# Redesigning a binder for a DUF3828 domain protein, round by round

The target was a DUF3828 domain-containing protein from Flavobacteriaceae.

Target sequence: MRNTLKIFGLILICFCACKNPKENTDSFTKTKQTETVESKIAILRNTEYNNWLEKNYGFKSWNPTDKDLNLVQEILDKAIDDKEFDFLKKPIKESIESYYRQYVPYVNKNGERLVEINAFCEILENPPSPENGINEWTKMDWHKEYVMVEDGGPCYWRITINIDTMEFKDLMVNGVA

Starting binder: MKVFFLFKSGGKRFRLAIRKENGKLKFDFFEAGSKKEIPLSEKELKEALKRIKKRFRFFFLSE

This is the structural model for those sequences.
Amino acid sequence: MRNTLKIFGLILICFCACKNPKENTDSFTKTKQTETVESKIAILRNTEYNNWLEKNYGFKSWNPTDKDLNLVQEILDKAIDDKEFDFLKKPIKESIESYYRQYVPYVNKNGERLVEINAFCEILENPPSPENGINEWTKMDWHKEYVMVEDGGPCYWRITINIDTMEFKDLMVNGVA
Amino acid sequence: MKVFFLFKSGGKRFRLAIRKENGKLKFDFFEAGSKKEIPLSEKELKEALKRIKKRFRFFFLSE
Repeated sequence: MRNTLKIFGLILICFCACKNPKENTDSFTKTKQTETVESKIAILRNTEYNNWLEKNYGFKSWNPTDKDLNLVQEILDKAIDDKEFDFLKKPIKESIESYYRQYVPYVNKNGERLVEINAFCEILENPPSPENGINEWTKMDWHKEYVMVEDGGPCYWRITINIDTMEFKDLMVNGVA
Repeated sequence: MKVFFLFKSGGKRFRLAIRKENGKLKFDFFEAGSKKEIPLSEKELKEALKRIKKRFRFFFLSE
């Protein structure tokens, strides 16, 4: 009886340490799920670029739902299947998730809902600006500013998606200097 | 707002950032990772601006 109780007491202590794994398991599960796709897509709805599109063309920003974003992906998959990305050395189908992608939603003159995708394979660093007291290279805040890059090659590309017509247009890729 | 110009020369990578501040164009020219600013001539800047003028109308027409 008492030797059995000592064994159960040791097992219960080990089991109490295992009971706390629920918190560890939950944390582990939550941590894994938060490292996914959303960290590489930024939706730009209220940037200087959005304001310029509205001021110069009347192209107002709009707020895509998850369903709308699924349509964007479906049309993008069509562009991939139609071999529009054959200018890339690596298959875009296998590598598209490695690109940072800015989605710029706007409504055109016909009332159609568009999403411009501005893509880049790396987050650029701002050089020092000593006159502004900035003495280090700093990552660009690509969640707040439309990324404008000349040259840099196939790391930098863009495409426009129309979710009302289910069409794409204006696929462009940067050159090399 | 700013435009980045990326290029390679002599096995080195360079970064030109052209930015707009208070209606004035400013620039920062560096070798990648360097803290030593490289001077850029007026001619070279005009050439860089000419190359991006059509493509980045937003940058030039924004106010």

Every structure here was modelled, and every verdict on binding came from a computer's prediction, not a measurement.

## Round 1: F58→M

The first edit was F58→M, in the binder's second helix, made on the starting binder, which was the current lead. Predicted affinity for the target after F58→M was essentially unchanged, so the lead kept F58.

F58 had rested against the target's Y49, W52 and M148. M58 kept only W52. Methionine is also large and greasy, which may be why the narrower contact cost so little in the prediction.

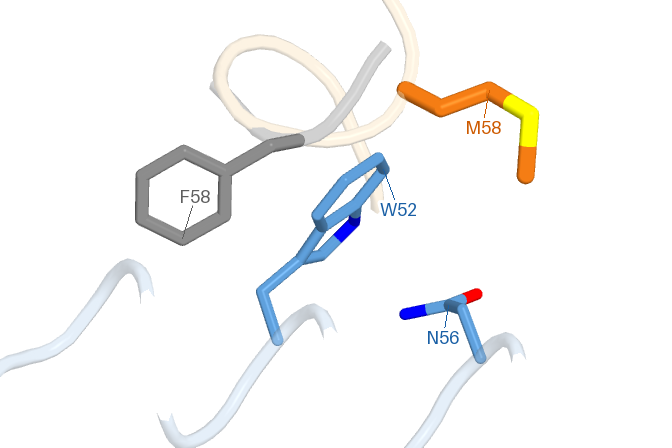
Close-up of F58→M, with the old side chain in gray, the new one in orange, and the target's W52 and N56 in blue. Here and below, any dashes link polar atoms that lie close in one sampled model; the text goes by what most predictions agree on, which may be fewer bonds.

## Round 2: F4→I, E21→K, S34→T and R55→E

This round changed four positions: F4→I in strand 1, E21→K in strand 2, S34→T in a loop and R55→E in helix 1. Given these edits, predicted binding to the target dropped, and the lead stayed as it was.

I4 still touched L124 and M140 but lost N126. K21 lost a hydrogen bond to N132, and T34 lost its backbone hydrogen bond to W137. R55 had formed a salt bridge with the target's E150; E55 put a negative charge beside that same residue. That repulsion probably hurt, though the round can't separate it from the other edits.

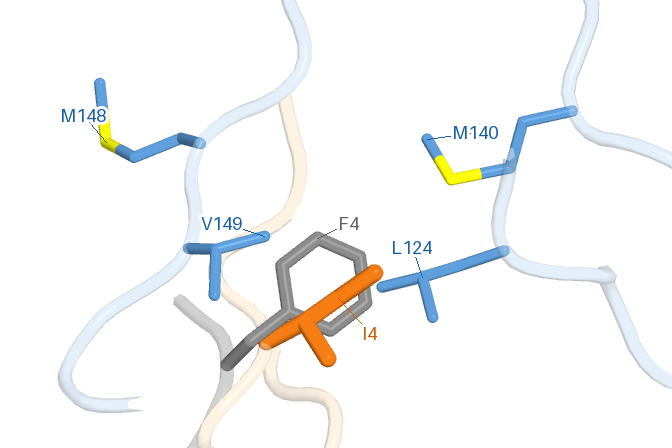
Close-up of F4→I beside the target's L124, M140, M148 and V149.

## Round 3: E37→F

The next edit was E37→F, in the loop after strand 3. E37→F against this target: predicted favorable. F37 was carried forward into the new lead.

E37 had made no steady contact with the target. F37 settled against P127 and W137. A likely reason is that a flat aromatic ring suits a proline and a tryptophan better than a charged side chain with no partner there.

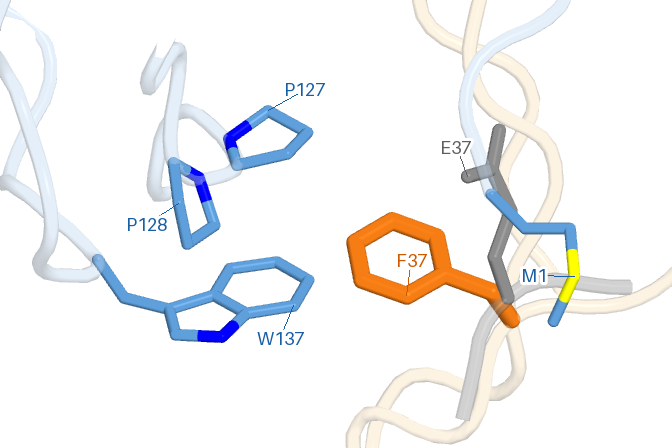
Close-up of E37→F near the target's M1, P127, P128 and W137.

## Round 4: D28→S, F37→Y, L49→T and F56→S

Four edits came together: D28→S in strand 3, F37→Y in its loop, L49→T in helix 1 and F56→S in the loop after that helix. The edited binder was predicted to hold the target much more loosely than the current lead, so none was kept.

S28 still touched P127, and Y37 still met P127 and W137. T49 lost only a faint contact with L5. The big change was at 56, where phenylalanine had covered M148, V149 and E150 and serine reached nothing. Losing that greasy surface is the likeliest cause, but the edits weren't tested apart.

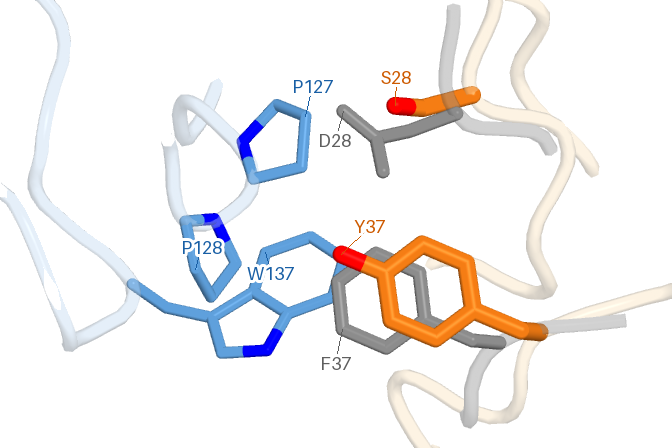
Close-up of F37→Y and D28→S around the target's P127, P128 and W137.

## Round 5: F56→Y and F58→I

This pair was F56→Y, in the loop, and F58→I, just beyond it in helix 2. Predicted affinity for the target after the two edits was reduced, and the lead held.

Y56 kept F56's contacts with M148, V149 and E150 and added a hydrogen bond to the backbone of V149. I58 kept W52 but lost E48, Y49 and M148. The smaller, non-aromatic side chain at 58 may have left too much uncovered, though the pair leaves the blame shared.

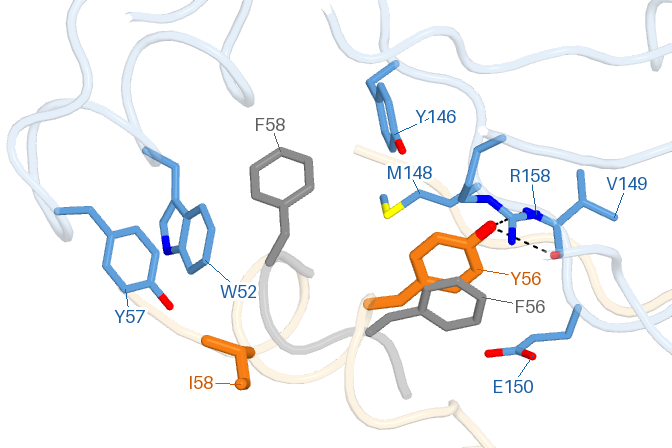
Close-up of F56→Y and F58→I, with the target's W52, Y57, Y146, M148, V149, E150 and R158.

## Round 6: R15→V, K35→L, F37→Y and R51→Y

The four edits here were R15→V in strand 2, K35→L and F37→Y in the loop, and R51→Y in helix 1. Predicted binding, given this set, fell steeply, and the lead was unchanged.

Y37 kept P127 and W137, and gained P128 along with a hydrogen bond to its backbone. The other three positions gave up charge. V15 lost a salt bridge with E122, L35 lost one with E125 while staying on W137, and Y51 lost those with E150 and D151. Removing so many positive charges from an acidic stretch of the target probably outweighed the gain at 37.

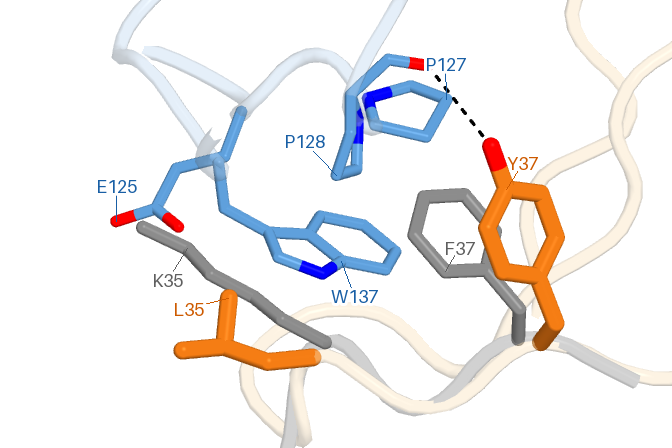
Close-up of F37→Y and K35→L near the target's E125, P127, P128 and W137.

## Round 7: L6→H and F56→Y

This round joined L6→H, in the middle of strand 1, to F56→Y. The pair against the target: predicted unfavorable. Both edits were dropped.

H6 kept V149, G152 and Y156, exchanged L124 for D151, and formed a hydrogen bond with Y156. Its backbone pairing with E150 survived. Y56 lost V149 but gained a hydrogen bond to E150. The contacts at these two positions don't explain the loss.

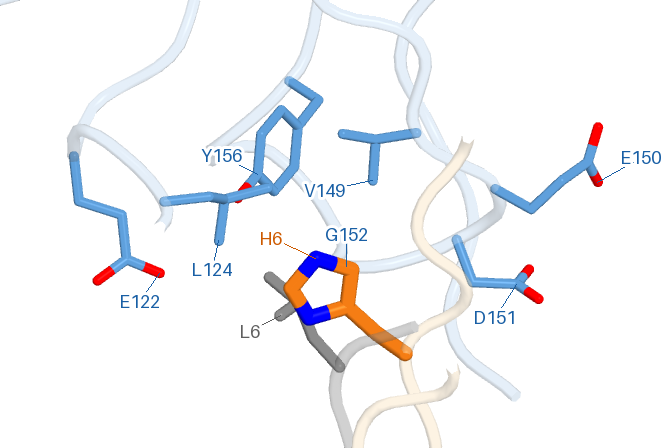
Close-up of L6→H with the target's E122, L124, V149, E150, D151, G152 and Y156.

## Round 8: L6→H and K35→R

L6→H was tried again, now with K35→R in the loop. This version was predicted to bind the target more loosely than the current lead, which stayed in place.

H6 made the same contacts as in the previous round. R35 kept lysine's salt bridge with E125 and its place against W137, as expected when one positive side chain replaces another. Elsewhere, R57 lost its contact with W52. Nothing in the contacts says which edit was at fault.

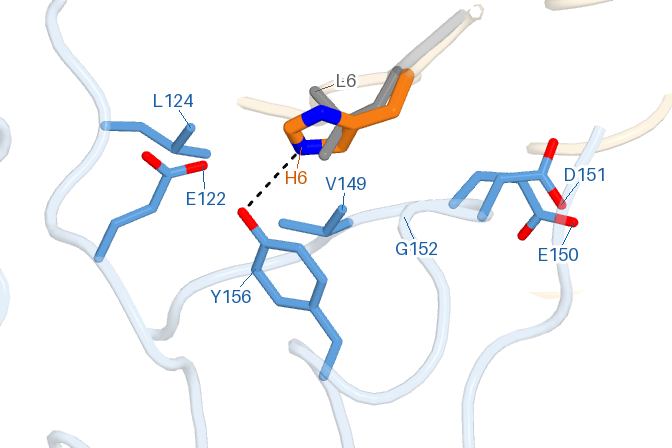
Close-up of L6→H, paired this time with K35→R, beside the target's E122, L124, V149, E150, D151, G152 and Y156.

## Round 9: F56→Y

Here F56→Y was tested alone. Predicted affinity for the target after this edit was reduced, so F56 remained.

Y56 still touched M148 and E150 but lost V149, and this time its hydroxyl found no hydrogen bond. A polar group without a partner may explain part of the cost. The binder also shifted, and R51 and R57 lost their packing against E150 and W52.

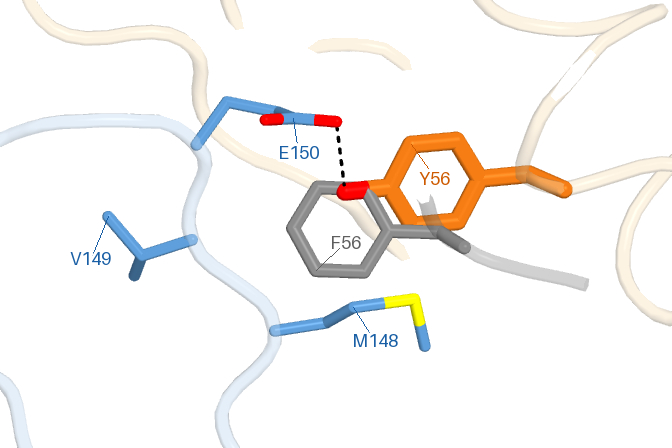
Close-up of F56→Y against the target's M148, V149 and E150.

## Round 10: K24→R, K26→H, D28→A and R51→G

Three of these edits sat in strand 3, K24→R, K26→H and D28→A, and the fourth was R51→G in helix 1. Predicted binding to the target, given all four, dropped sharply. The lead was kept.

A28 still touched P127, while R24 lost a contact with L10. H26 traded a salt bridge with E131 for a contact with F15, and G51 lost the salt bridges with E150 and D151. The likely reason is lost charge pairing, since glycine has no side chain to offer and histidine is a weaker positive partner than lysine.

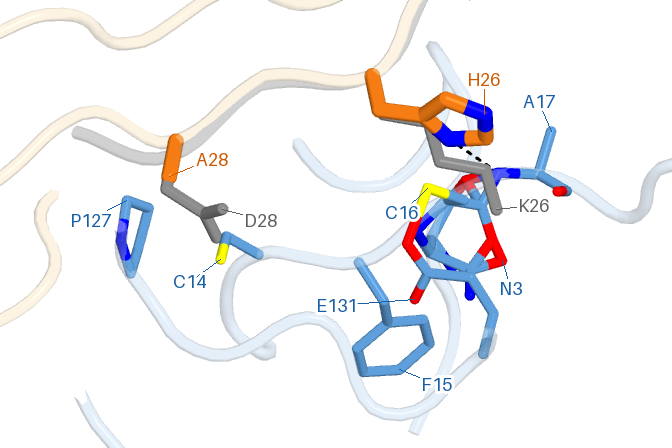
Close-up of K26→H and D28→A near the target's N3, C14, F15, C16, A17, P127 and E131.

## Round 11: K2→I, L25→F, D28→F and R57→F

This set was K2→I in strand 1, L25→F and D28→F in strand 3, and R57→F in helix 2. The four edits against the target: predicted unfavorable. None was carried forward.

I2 stayed on M140 but lost N126 and both its salt bridge and its backbone hydrogen bond to E145. F25 lost L5 and I7, and F57 lost W52. F28 merely kept P127. The larger rings at 25 and 57 evidently brought no steady contact, but the share of each edit is unknown.

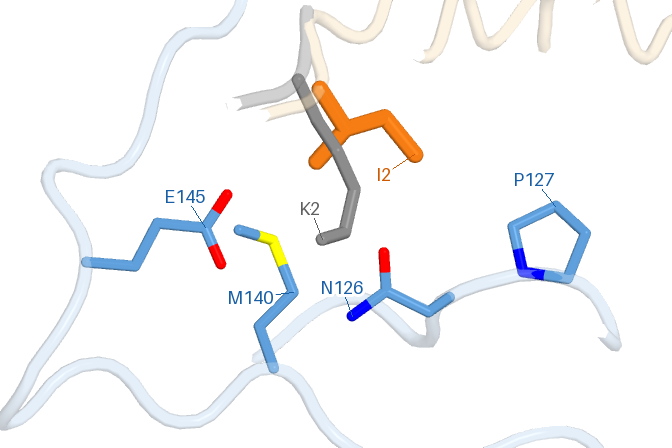
Close-up of K2→I beside the target's N126, P127, M140 and E145.

## Round 12: K35→Q

A single edit followed, K35→Q in the loop. The result was predicted to hold the target more loosely than the current lead, so K35 stayed.

Q35 remained against W137 but lost the salt bridge with E125. Glutamine is polar but uncharged, and that missing charge is the simplest explanation.

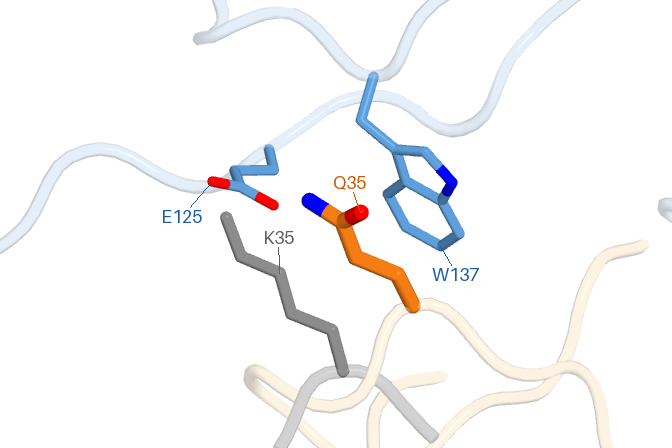
Close-up of K35→Q with the target's E125 and W137.

## Round 13: K35→S and L40→S

Two loop edits came next, K35→S and L40→S. Predicted affinity for the target after both was greatly reduced, and the lead did not move.

In the lead, K35 bridged to E125 and rested against W137, while L40 only grazed N3. The model gave no trustworthy placement for the edited binder, so there are no new contacts to compare and no firm reason to offer.

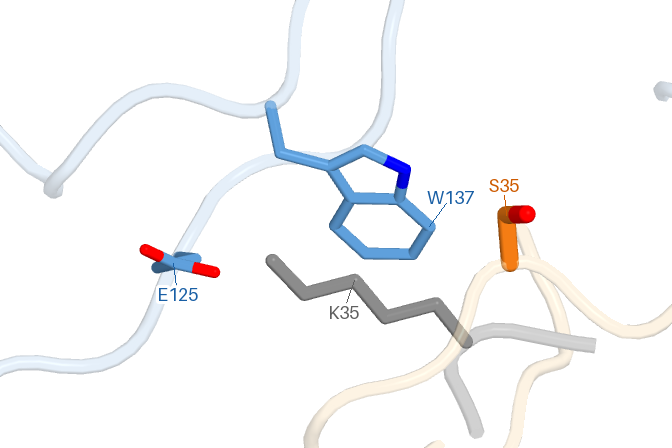
Close-up of K35→S, with the target's E125 and W137.

## Round 14: R51→Q

This round tested R51→Q alone, in helix 1. Predicted binding to the target, given R51→Q, dropped, and R51 was retained.

R51 had lain against E150 and formed salt bridges with E150 and D151. Q51 held no steady contact. As at position 35, an uncharged side chain probably could not replace a positive one facing acids.

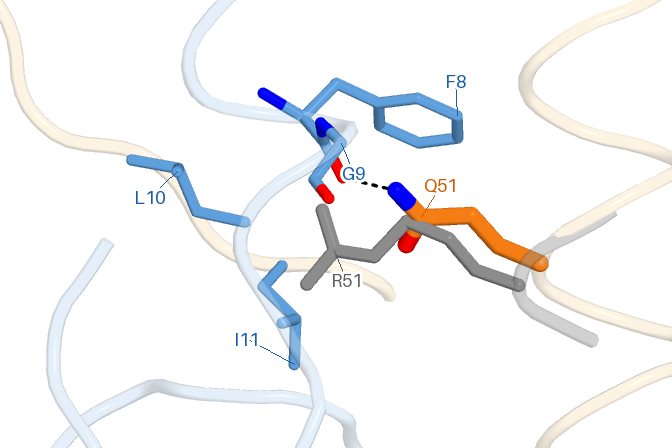
Close-up of R51→Q, drawn with the target's F8, G9, L10 and I11.

## Round 15: K2→V and L6→H

Both edits here were in strand 1: K2→V and L6→H. The pair against the target: predicted favorable. V2 and H6 joined F37 in the new lead.

V2 kept M140 but gave up N126 and the links to E145. H6 kept L124, G152 and Y156, added D151 and a hydrogen bond to Y156, and preserved the backbone pairing with E150. Histidine's polar ring suits this mixed patch, which may have helped. L6→H had failed twice in other company, however, so neither edit earns the credit alone.

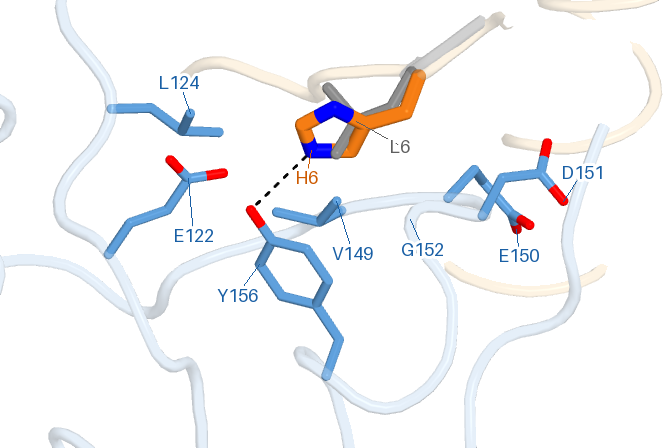
Close-up of L6→H, made together with K2→V, near the target's E122, L124, V149, E150, D151, G152 and Y156.

## Round 16: F4→Y, E21→R, R55→N and F56→M

The next four were F4→Y in strand 1, E21→R in strand 2, R55→N in helix 1 and F56→M in the loop. The binder carrying them was predicted to grip the target far more loosely than the current lead, and all four were dropped.

Y4 gained hydrogen bonds to N126 and to the backbone of E125. R21 lost hydrogen bonds to S129 and N132. N55 kept a hydrogen bond to E150 but no salt bridge. M56 left M148, V149 and E150, grazing only W52. That lost coverage at 56 is a plausible main cost, though not an isolated one.

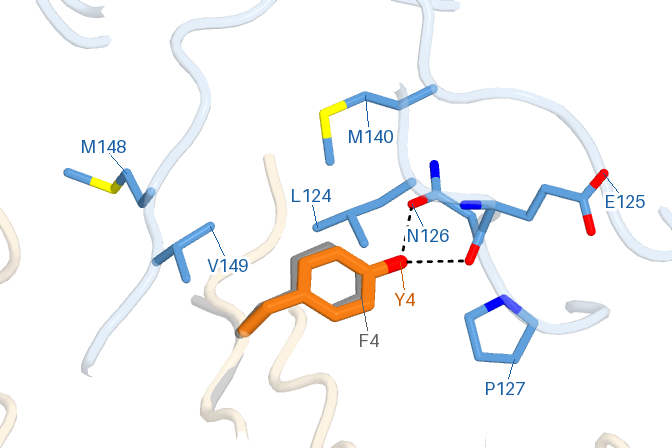
Close-up of F4→Y around the target's L124, E125, N126, P127, M140, M148 and V149.

## Round 17: R19→I and F58→I

This pair was R19→I, in strand 2, and F58→I, in helix 2. Predicted affinity for the target after these edits was reduced, so the lead remained.

I19 still touched P127 but lost hydrogen bonds to the backbones of P127 and P128, which a purely greasy side chain cannot make. I58 kept W52 and lost Y49 and M148. M58 had also kept only W52, at no clear cost, so contact loss at 58 is not a full explanation.

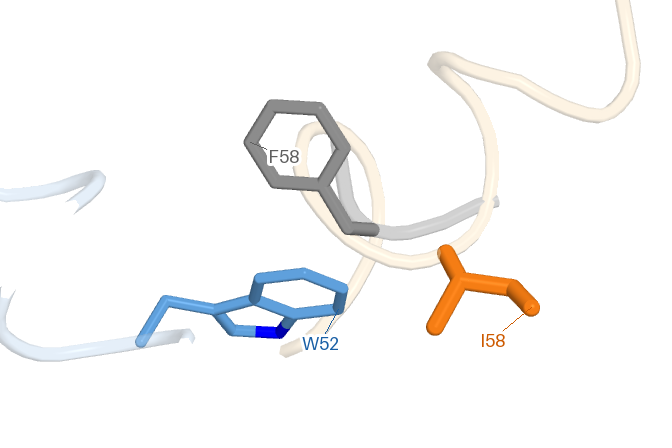
Close-up of F58→I at the target's W52.

## Round 18: R55→S, F56→Y, R57→P and L61→E

Four edits clustered near the binder's end: R55→S in helix 1, F56→Y in the loop, and R57→P and L61→E in helix 2. Predicted binding to the target, given the set, rose, and all four entered the new lead.

S55 exchanged the salt bridge with E150 for a hydrogen bond, and left behind R55's crowding of the target's like-charged R158. Y56 kept its neighbors and gained a hydrogen bond to the backbone of V149. P57 rested against W52, and E61 hydrogen-bonded to it. Relief of the repulsion at R158 may have contributed. F56→Y had cost affinity alone in the prediction, so its neighbors seem to matter.

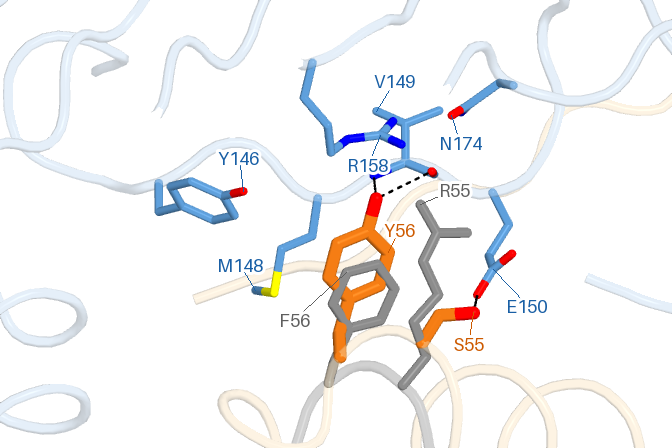
Close-up of F56→Y and R55→S with the target's Y146, M148, V149, E150, R158 and N174.

## Round 19: S55→P and E61→L

The last round paired S55→P, in helix 1, with E61→L, in helix 2. The two edits against the target: predicted strongly unfavorable. The lead kept S55 and E61.

P55 only grazed E150, and L61 lost its hydrogen bond to W52. Neither new side chain can form a hydrogen bond, which fits the drop, but the pair doesn't show which loss mattered more.

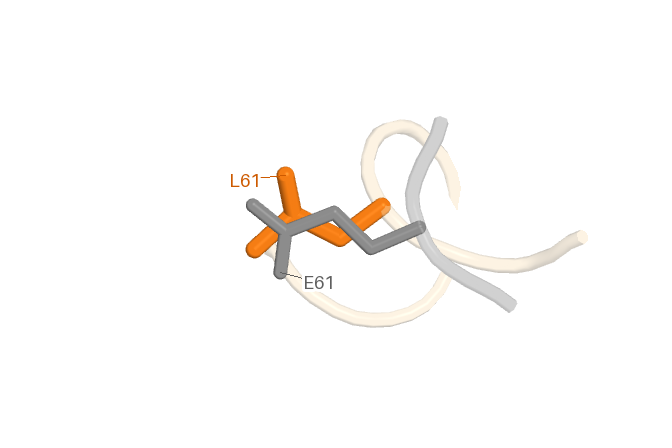
Close-up of E61→L, where no target residue lies close enough to be drawn.

## What this target wants from a binder

The best design overall was the lead from round 18, predicted to bind far better than the starting binder. It carried K2→V, L6→H, E37→F, R55→S, F56→Y, R57→P and L61→E.

Final binder: MVVFFHFKSGGKRFRLAIRKENGKLKFDFFEAGSKKFIPLSEKELKEALKRIKKSYPFFFESE

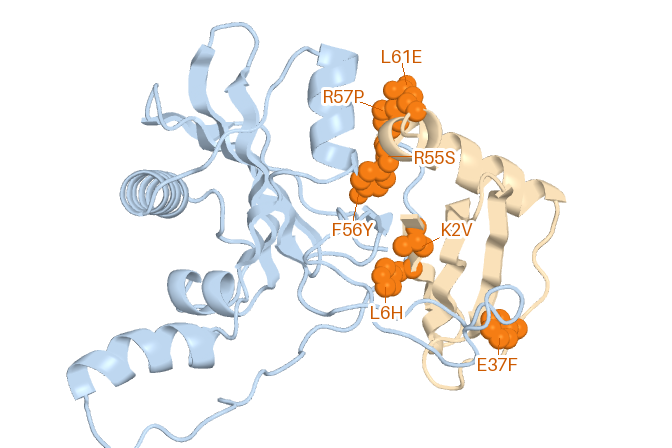
The whole final complex, with the target in pale blue, the binder in pale orange, and the side chains that differ from the start as orange spheres.

The clearest lesson is at position 37, where the predictions favor an aromatic side chain against the target's P127 and W137. They also favor positive charge at 35, facing E125, and at 51, facing E150 and D151. Neutral glutamine lost at each when tested alone.

In strand 1, backbone pairing with M148 and E150 runs through F4 and H6. Valine at 2 and histidine at 6 worked as a pair, and their separate worth is open.

Near the binder's end, 56 and 58 cover M148 and its neighbors. The predictions favor an aromatic at 56: serine and methionine appeared there only in sets that lost badly, and tyrosine helped only in the round 18 set. At 58, phenylalanine or methionine served, while isoleucine lost twice, each time in company. At 55, a small polar serine facing E150 belonged to the best set; glutamate and proline both sat in losing ones.

What to avoid, on these predictions, is stripping positive charge from beside the target's acids, placing negative charge next to E150, or trimming the greasy cover over M148.